The target was a bacterial mannose-6-phosphate isomerase type II C-terminal domain-containing protein.

Target sequence: MSKLKIVKKPWGREIWFAHTPAYAAKILIVKKGCRLSLQYHRNKMETLFIDKGILKVSTGKVGGKLKTKTVKAGFVLHLPPKTVHRTHAIKECRIIEVSTPQLTDIVRIQDDYNRIK

Starting minibinder sequence: SQERREREEREALREALRFIRIILSGEYYQYYGFYYDEDDDYYDYGYYGTSPRRSARVIAGAIAFIFRMRGLHRLAEAFLEEYRRLVR

In silico complex, binder last:
Amino acid sequence: MSKLKIVKKPWGREIWFAHTPAYAAKILIVKKGCRLSLQYHRNKMETLFIDKGILKVSTGKVGGKLKTKTVKAGFVLHLPPKTVHRTHAIKECRIIEVSTPQLTDIVRIQDDYNRIK
Amino acid sequence: SQERREREEREALREALRFIRIILSGEYYQYYGFYYDEDDDYYDYGYYGTSPRRSARVIAGAIAFIFRMRGLHRLAEAFLEEYRRLVR
């Protein structure tokens, strides 16, 4: 197998294991104290599995209120399209993501890294 | 074309099984899991995380679910059949 694609992010990195027309799979390494943007996907459906770490997860409907909980290894988060979510690593997290193959349909609502346009 | 779709599905199956083998290998898990205490740097508490087999089972289910939601029911069934052989 060729070298895996690593994508650096302001909060850590993604390791891309698969991107086929049928699905995508990657592992997210989120640095302690960092959080992803508050965001949703227009068409992407994804499942996140917390493989290591402690993660604060916020979810809600677009335009609705967020519900937040702190979870640890073993937690499964299912995210249908248009589900607002944010993950915040209390400890460094390893998250396994599998999804439908849309990788560029993100809508950011709030972003610590000034990437909202 | 149906031939391109069939080739793409065979590729997806192969890649999905390879990903499962990586998870099962334990390369991302220690023999003991780590638990981080907010009041401590961390302790090694043994099995305080998911096992490779449990992680693989959850991820295999998620992959099959995605295949089904994409209308790829034969691919989902083929994948789960091969997955079951891997974990025997």

All structures and binding effects described here were predicted by a computer model, and none was measured.

## Round 1: Tyr36Phe

Predicted affinity after Tyr36Phe stood level with that of the starting design. Tyr36, in a binder loop, had no consistent contact with the target. Without the hydroxyl, the ring settled against target Arg94, and binder Phe34 reached target Arg13. These added contacts brought no clear benefit, so the starting design remained the template, the best design so far and the basis for the next replacement.

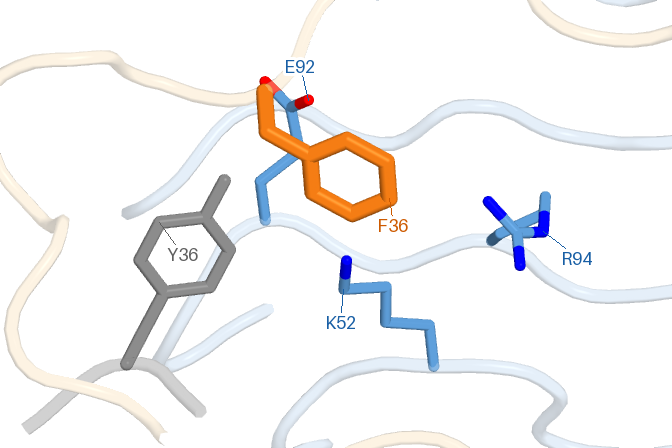
Tyr36Phe near target Lys52, Glu92 and Arg94, with the old binder overlaid on the new pose, the old side chain gray, the new one orange and target residues blue. Each close-up shows one of several predicted models, with close polar atoms joined by dashes; the discussion ignores those that don't recur across predictions.

## Round 2: Ile59Phe

The Ile59Phe variant's modelled grip on the target was looser than before. Ile59, in helix 3, had rested against Ile96 on a target strand, and with phenylalanine there the binder could not be placed reliably. Both side chains are hydrophobic, so the size or shape of the ring was probably the difficulty. Ile59 was retained.

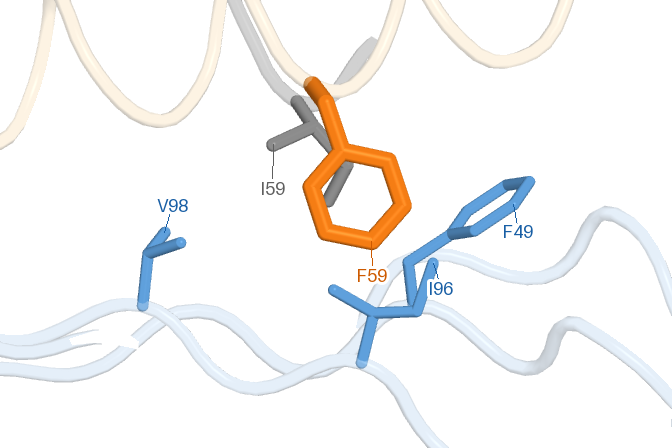
Ile59Phe overlaid on the earlier design's pose, beside target Phe49, Ile96 and Val98.

## Round 3: Gly49Tyr

Gly49Tyr gave what was likely a better binder than the template. The loop glycine had only grazed target Ala73, whereas tyrosine lay against target Lys52. An aromatic ring can cover the hydrocarbon stretch of a lysine, which may have outweighed the contact lost between binder Tyr28 and target Ile27. Replacing glycine may also have steadied the loop. This variant became the template.

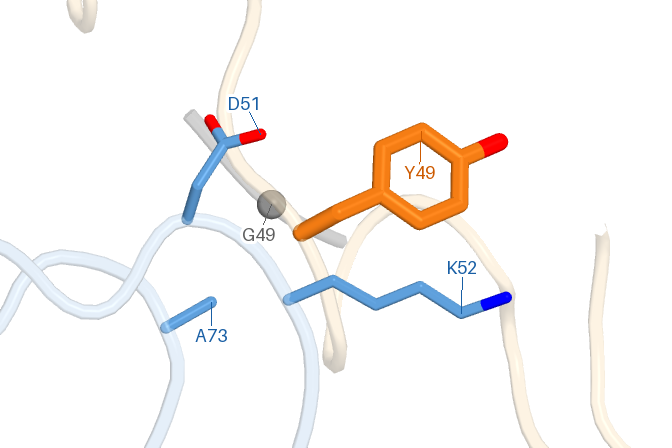
Gly49Tyr with target Asp51, Lys52 and Ala73.

## Round 4: Arg18Ser/Asp39Gly/Asp40Gly/Leu75Ser

In terms of predicted binding, Arg18Ser/Asp39Gly/Asp40Gly/Leu75Ser left the binder on par with the template. The glycines removed two loop salt bridges, from binder Asp39 to target Lys32 and from binder Asp40 to target Lys91. In helix 1, position 18 traded a glancing contact with target Phe17 for one with target Met1, and in helix 4, position 75 no longer brushed target Ala22.

Elsewhere, binder Glu15 and Tyr28 gained contacts with target Thr20 and Ile27, respectively, while binder Ile63 and Leu72 lost theirs with target Tyr23 and Ala22. The salt bridges may have contributed little, or the gains may have offset the losses. None of the replacements was kept.

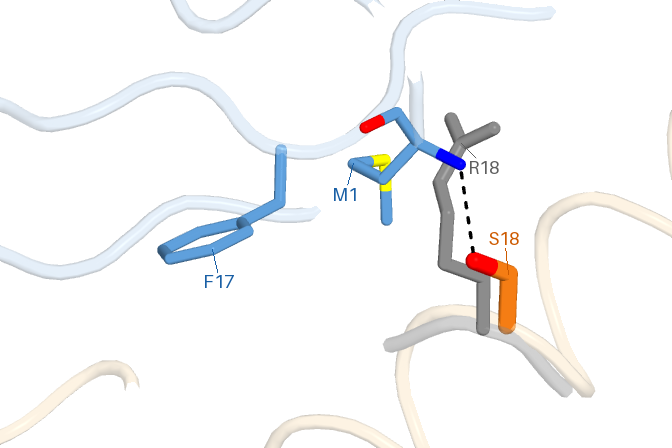
Arg18Ser with target Met1 and Phe17.

## Round 5: Ala12Tyr

Computed evaluation of Ala12Tyr placed it below the template. Ala12, in helix 1, had lightly touched target Thr20, Ala22 and Tyr23. Tyrosine pressed against target Thr20, Pro21 and Ala22, and new contacts appeared elsewhere with target Ile15, Ile27 and Gly74. However, binder Ala16 and Ile63 both lost their packing against target Tyr23, suggesting that the bulky ring disturbed the fit around that residue. Alanine stayed.

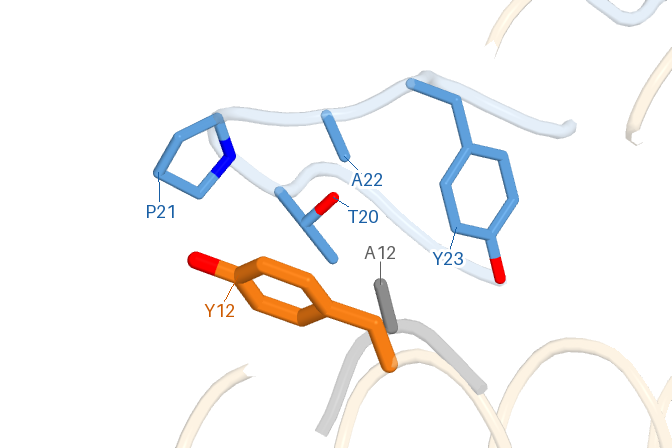
Ala12Tyr with target Thr20, Pro21, Ala22 and Tyr23.

## Round 6: Tyr43Asp

After Tyr43Asp, the expected affinity was about equal to the template's. Neither side chain at this loop position engaged the target consistently, which probably explains why exchanging a ring for a negative charge mattered so little. Binder Tyr28 regained its contact with target Ile27, but the template was unchanged.

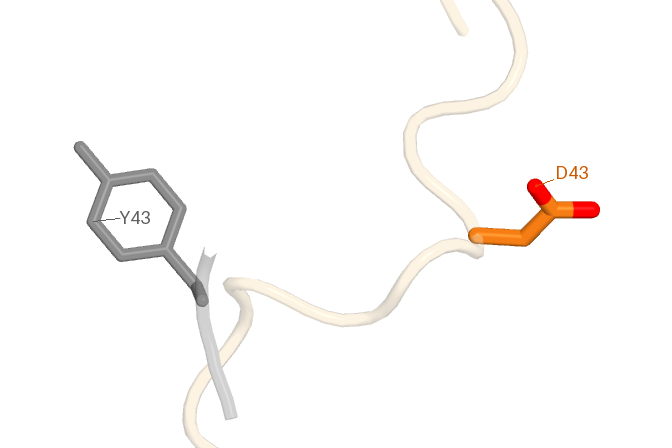
Tyr43Asp, with the old binder overlaid on the new pose and no target residue near enough to draw.

## Round 7: Tyr29Asp/Phe34Gly

The Tyr29Asp/Phe34Gly variant was predicted to grip the target more tightly than before. In helix 2, Tyr29 had leaned against target Arg94, and aspartate instead paired with that positive charge in a salt bridge. Removing the ring at loop position 34 gave up contact with target Lys52 and left only a faint touch on target Glu92. Binder Tyr32 also lost a backbone hydrogen bond to target Arg13.

The salt bridge is a plausible source of the gain, but glycine may also have let the loop relax, and neither replacement was tested alone. Both entered the template.

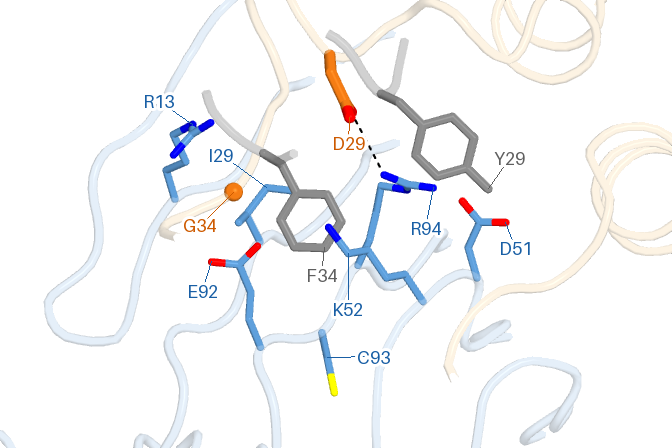
Tyr29Asp/Phe34Gly with target residues including Arg13, Lys52, Glu92 and Arg94.

## Round 8: Tyr47Glu

With Tyr47Glu, the binder was likely on par with the template. This loop tyrosine had lain alongside target Lys72, and glutamate preserved that contact while adding a salt bridge. Pairing charges means partly stripping them of water, a cost that may have cancelled the attraction here. The replacement was not carried forward.

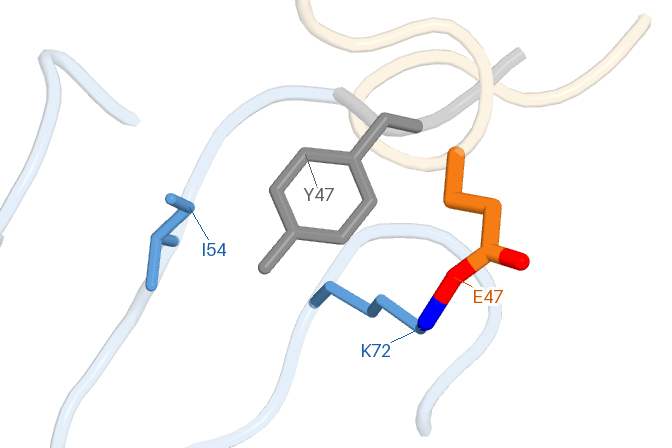
Tyr47Glu with target Ile54 and Lys72.

## Round 9: Ile23Asp

In modelled binding, Ile23Asp made the design far inferior to the template. Ile23, in helix 1, had sat against target Ile96, and the aspartate variant had no dependable bound arrangement. The replacement presumably removed a hydrophobic contact and put a charge where it would be costly to bury. It was discarded.

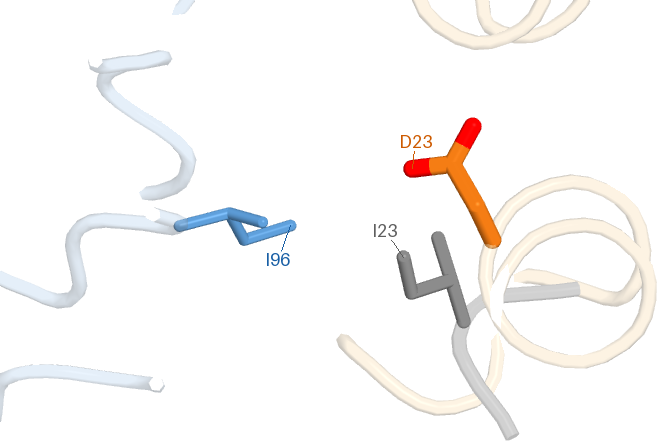
Ile23Asp with target Ile96.

## Round 10: Thr50His

The calculation put Thr50His far below the template. Loop residue Thr50 had contacted target Phe49 and Ala73 and shared a backbone-to-backbone hydrogen bond with target Asp51. Histidine touched target Phe49 and Asp51 and hydrogen-bonded to the latter, but the backbone pairing disappeared, as did that between binder Tyr48 and target Gly53.

The larger side chain probably pushed the loop out of alignment, and a new contact between binder Tyr28 and target Asp51 did not make up for it. The template kept threonine.

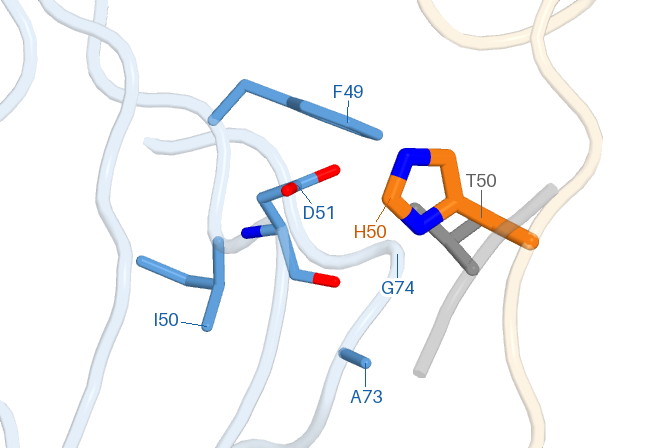
Thr50His with target Phe49, Ile50, Asp51, Ala73 and Gly74.

## Round 11: Tyr28Asn/Tyr35Ser/Tyr48Asp/Ile63Tyr

Computed affinity after Tyr28Asn/Tyr35Ser/Tyr48Asp/Ile63Tyr stood far below that of the template, and no trustworthy complex emerged. In the template, Tyr28 of helix 2 only skimmed target Arg94. Among the binder's loop residues, Tyr35 made a backbone hydrogen bond to target Glu92, and Tyr48 covered target Ile54 while pairing its backbone with target Gly53. Ile63 of helix 3 fitted against target Tyr23 and Val98.

Lost aromatic surface or crowding at position 63 could have been responsible, but the effects could not be separated. The whole set was dropped.

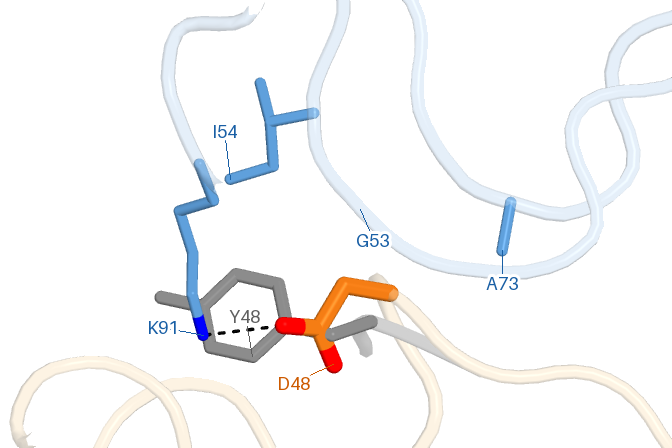
Tyr48Asp with target Gly53, Ile54, Ala73 and Lys91.

## Round 12: Ile59Lys/Ile63Val

The predicted grip of the Ile59Lys/Ile63Val variant was far looser than the template's, and its position on the target was uncertain. In helix 3, Ile59 had met target Ile96, and Ile63 had met target Tyr23 and Val98. Lysine brought a charge to this hydrophobic patch, while valine shortened the neighbouring side chain. Together with Round 2, this suggested that position 59 needed a nonpolar residue of moderate size, although valine's share of the loss was unknown. Both isoleucines stayed.

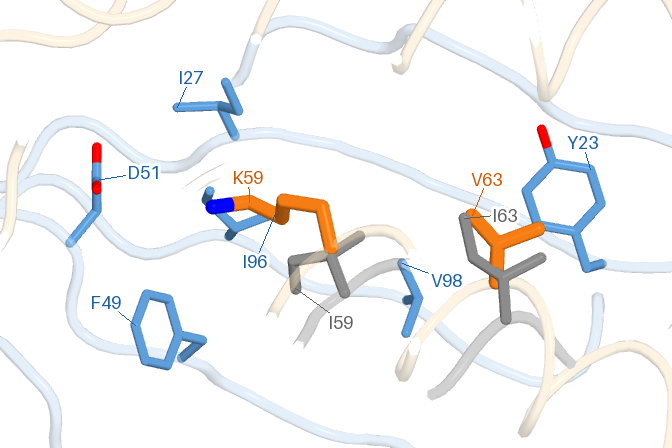
Ile59Lys/Ile63Val overlaid on the earlier design's pose, with target residues including Tyr23, Phe49, Ile96 and Val98.

## Round 13: Glu15Leu

Glu15Leu yielded a binder expected to outperform the template. Glu15, in helix 1, had made only marginal contact with target Phe17, Ala18, Thr20 and Tyr23. Leucine nestled against target Ala18, whose nonpolar surface probably suited it better than a carboxylate. Binder Tyr28, Asp40 and Ile59 also gained contacts with target Ile27, Lys91 and Val98, respectively, although binder Ala16 lost its packing against target Tyr23. Leucine joined the template.

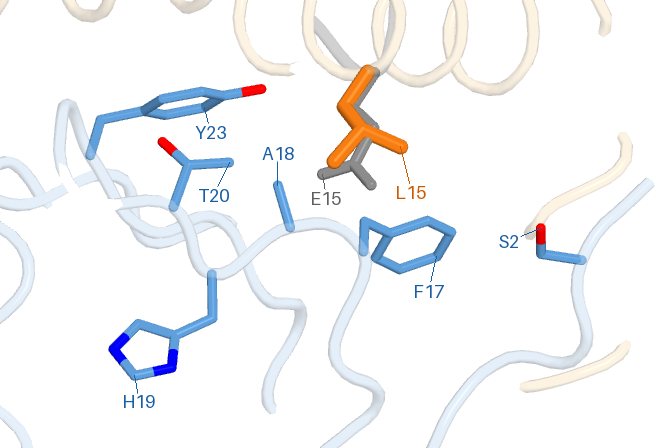
Glu15Leu with target residues including Phe17, Ala18, Thr20 and Tyr23.

## Round 14: Tyr32Phe

As far as predicted binding went, Tyr32Phe left the design comparable to the template. Tyr32, in helix 2, had contacted target Lys52, Glu92 and Arg94. Phenylalanine instead lay against target Ile15 and made a backbone hydrogen bond to target Arg13. One set of contacts apparently substituted for the other, and tyrosine was retained.

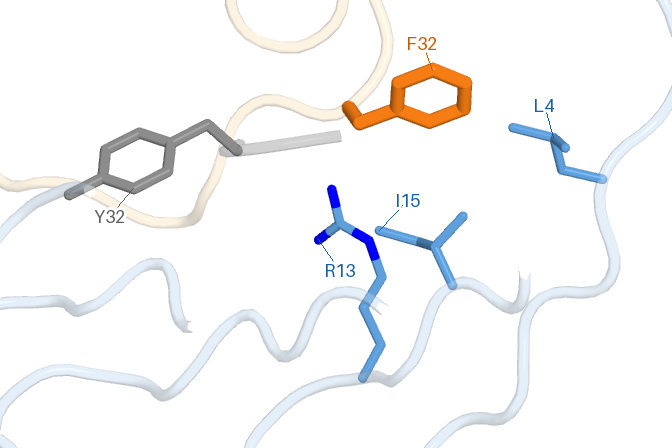
Tyr32Phe near target Leu4, Arg13 and Ile15, with the old binder overlaid on the new pose.

## Round 15: Tyr36Phe/Tyr49Ser/Thr50Ala/Ile66Val

Modelling placed Tyr36Phe/Tyr49Ser/Thr50Ala/Ile66Val above the template. Where loop residue Tyr36 had lacked a stable partner, phenylalanine lodged among target Ile29, Lys52, Glu92, Cys93 and Arg94. Binder Ser49 made only light contacts, giving up the tyrosine's hold on target Lys52. Binder Ala50 lost threonine's contact with target Ala73 and its extra hydrogen bond to target Asp51, but still touched target Phe49 and, unlike histidine, preserved the backbone pairing.

In helix 3, Val66 stayed against target Ser99 and Thr100 while exchanging target Val98 for Tyr23. Binder Ala62 picked up target Val98 and binder Tyr32 reached target Ile15, whereas binder Asp40 and Met69 lost their packing against target Lys91 and Met45.

Tyr36Phe alone had been neutral in Round 1, so any benefit from it probably depended on its surroundings. The rings at binder positions 34 and 49 had both contacted target Lys52, and their removal may have made room. No single replacement could be credited, and all four were carried forward.

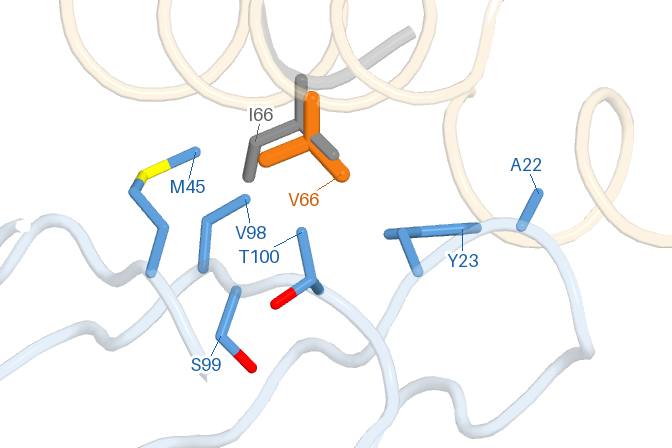
Ile66Val with target Ala22, Tyr23, Met45, Val98, Ser99 and Thr100.

## Round 16: Tyr32Phe

Predicted affinity after Tyr32Phe stood level with that of the updated template. Tyr32 now rested on target Ile15 and Ile29, and phenylalanine kept both partners while adding target Ile27 and Arg94. The broader contact did not translate into a gain. As in Round 14, the hydroxyl seemed to matter little, and the replacement was not adopted.

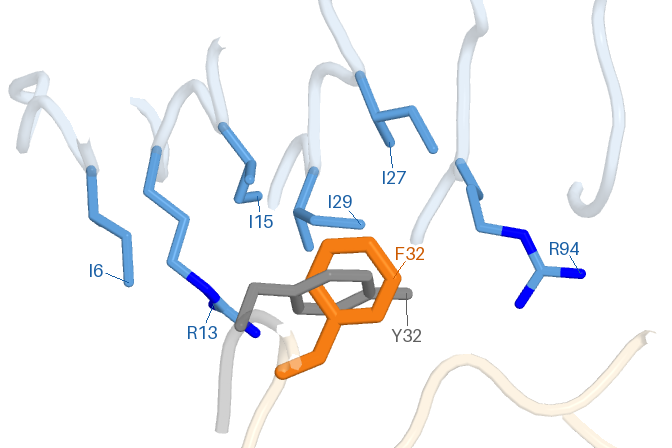
Tyr32Phe with target residues including Ile15, Ile27, Ile29 and Arg94.

## Round 17: Gln30Glu

The Gln30Glu variant's computed grip was no tighter or looser than before. Neither residue at this helix 2 position had a lasting target contact, so the new charge probably stayed in water. Binder Tyr31 and Ser49 gained contacts with target Met1 and Lys52 to no evident effect. The template kept glutamine.

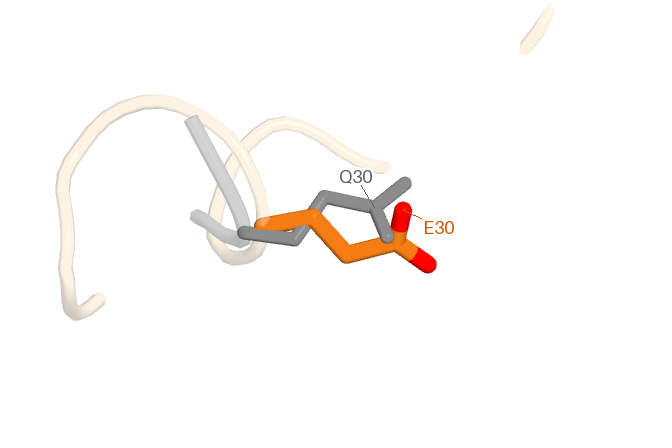
Gln30Glu, with no target residue close enough to show.

## Round 18: Phe79Leu

Phe79Leu produced a binder predicted to match the template. Position 79, in helix 4, made no regular contact with the target in either form. Binder Ile23, Tyr28 and Phe36 lost their respective contacts with target Ile96, Ile27 and Cys93, and the contacts alone do not explain why this cost so little. The replacement was set aside.

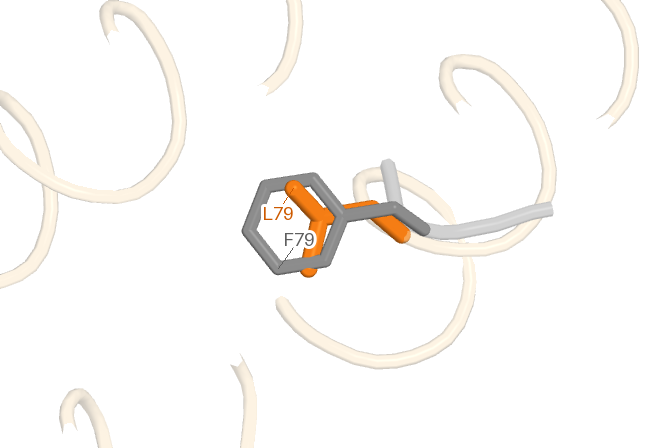
Phe79Leu, with no target residue within drawing distance.

## The final design and what the target favored

The best design was the Round 15 variant, which differed from the start by Glu15Leu/Tyr29Asp/Phe34Gly/Tyr36Phe/Gly49Ser/Thr50Ala/Ile66Val. Its predicted binding was far better than that of the starting design, and its interface was modelled with confidence.

Final sequence: SQERREREEREALRLALRFIRIILSGEYDQYYGGYFDEDDDYYDYGYYSASPRRSARVIAGAIAFVFRMRGLHRLAEAFLEEYRRLVR

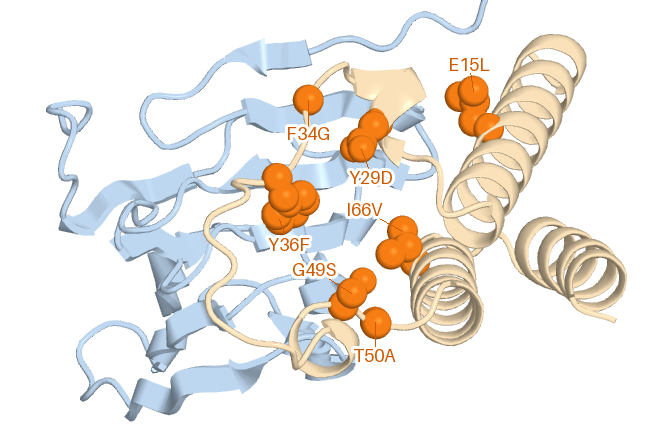
The whole final complex, with the target pale blue, the binder pale orange and side chains that differ from the start as orange spheres.

The predictions favored a closely fitted hydrophobic face over the target's strands. From helix 1, Phe19, Ile22 and Ile23 together covered target Phe17, Ala25, Ile27 and Ile96, and leucine was preferred to glutamate at position 15, beside target Ala18. From helix 3, the aliphatic Val58, Ile59, Ala62, Ile63 and Val66 spanned target Phe49, Ile96, Val98 and Tyr23. Alanine at binder position 12 suited the space near target Tyr23 better than tyrosine.

Around this core, the favored design paired the backbones of binder Tyr48 and Ala50 with target Gly53 and Asp51, an arrangement that accepted alanine or threonine at position 50. It also placed the binder's aromatic Tyr28, Tyr32 and Phe36 over target Ile15, Ile27, Ile29 and Arg94. Binder Asp29 arrived in a beneficial pair of replacements, although its salt bridge was not among the final contacts.

The predictions gave little reward for changing residues away from the interface or for adding a salt bridge to target Lys72. They argued against charge facing target Ile96, most directly at binder position 23 and probably also at 59, and against bulky rings at binder positions 12, 50 and 59.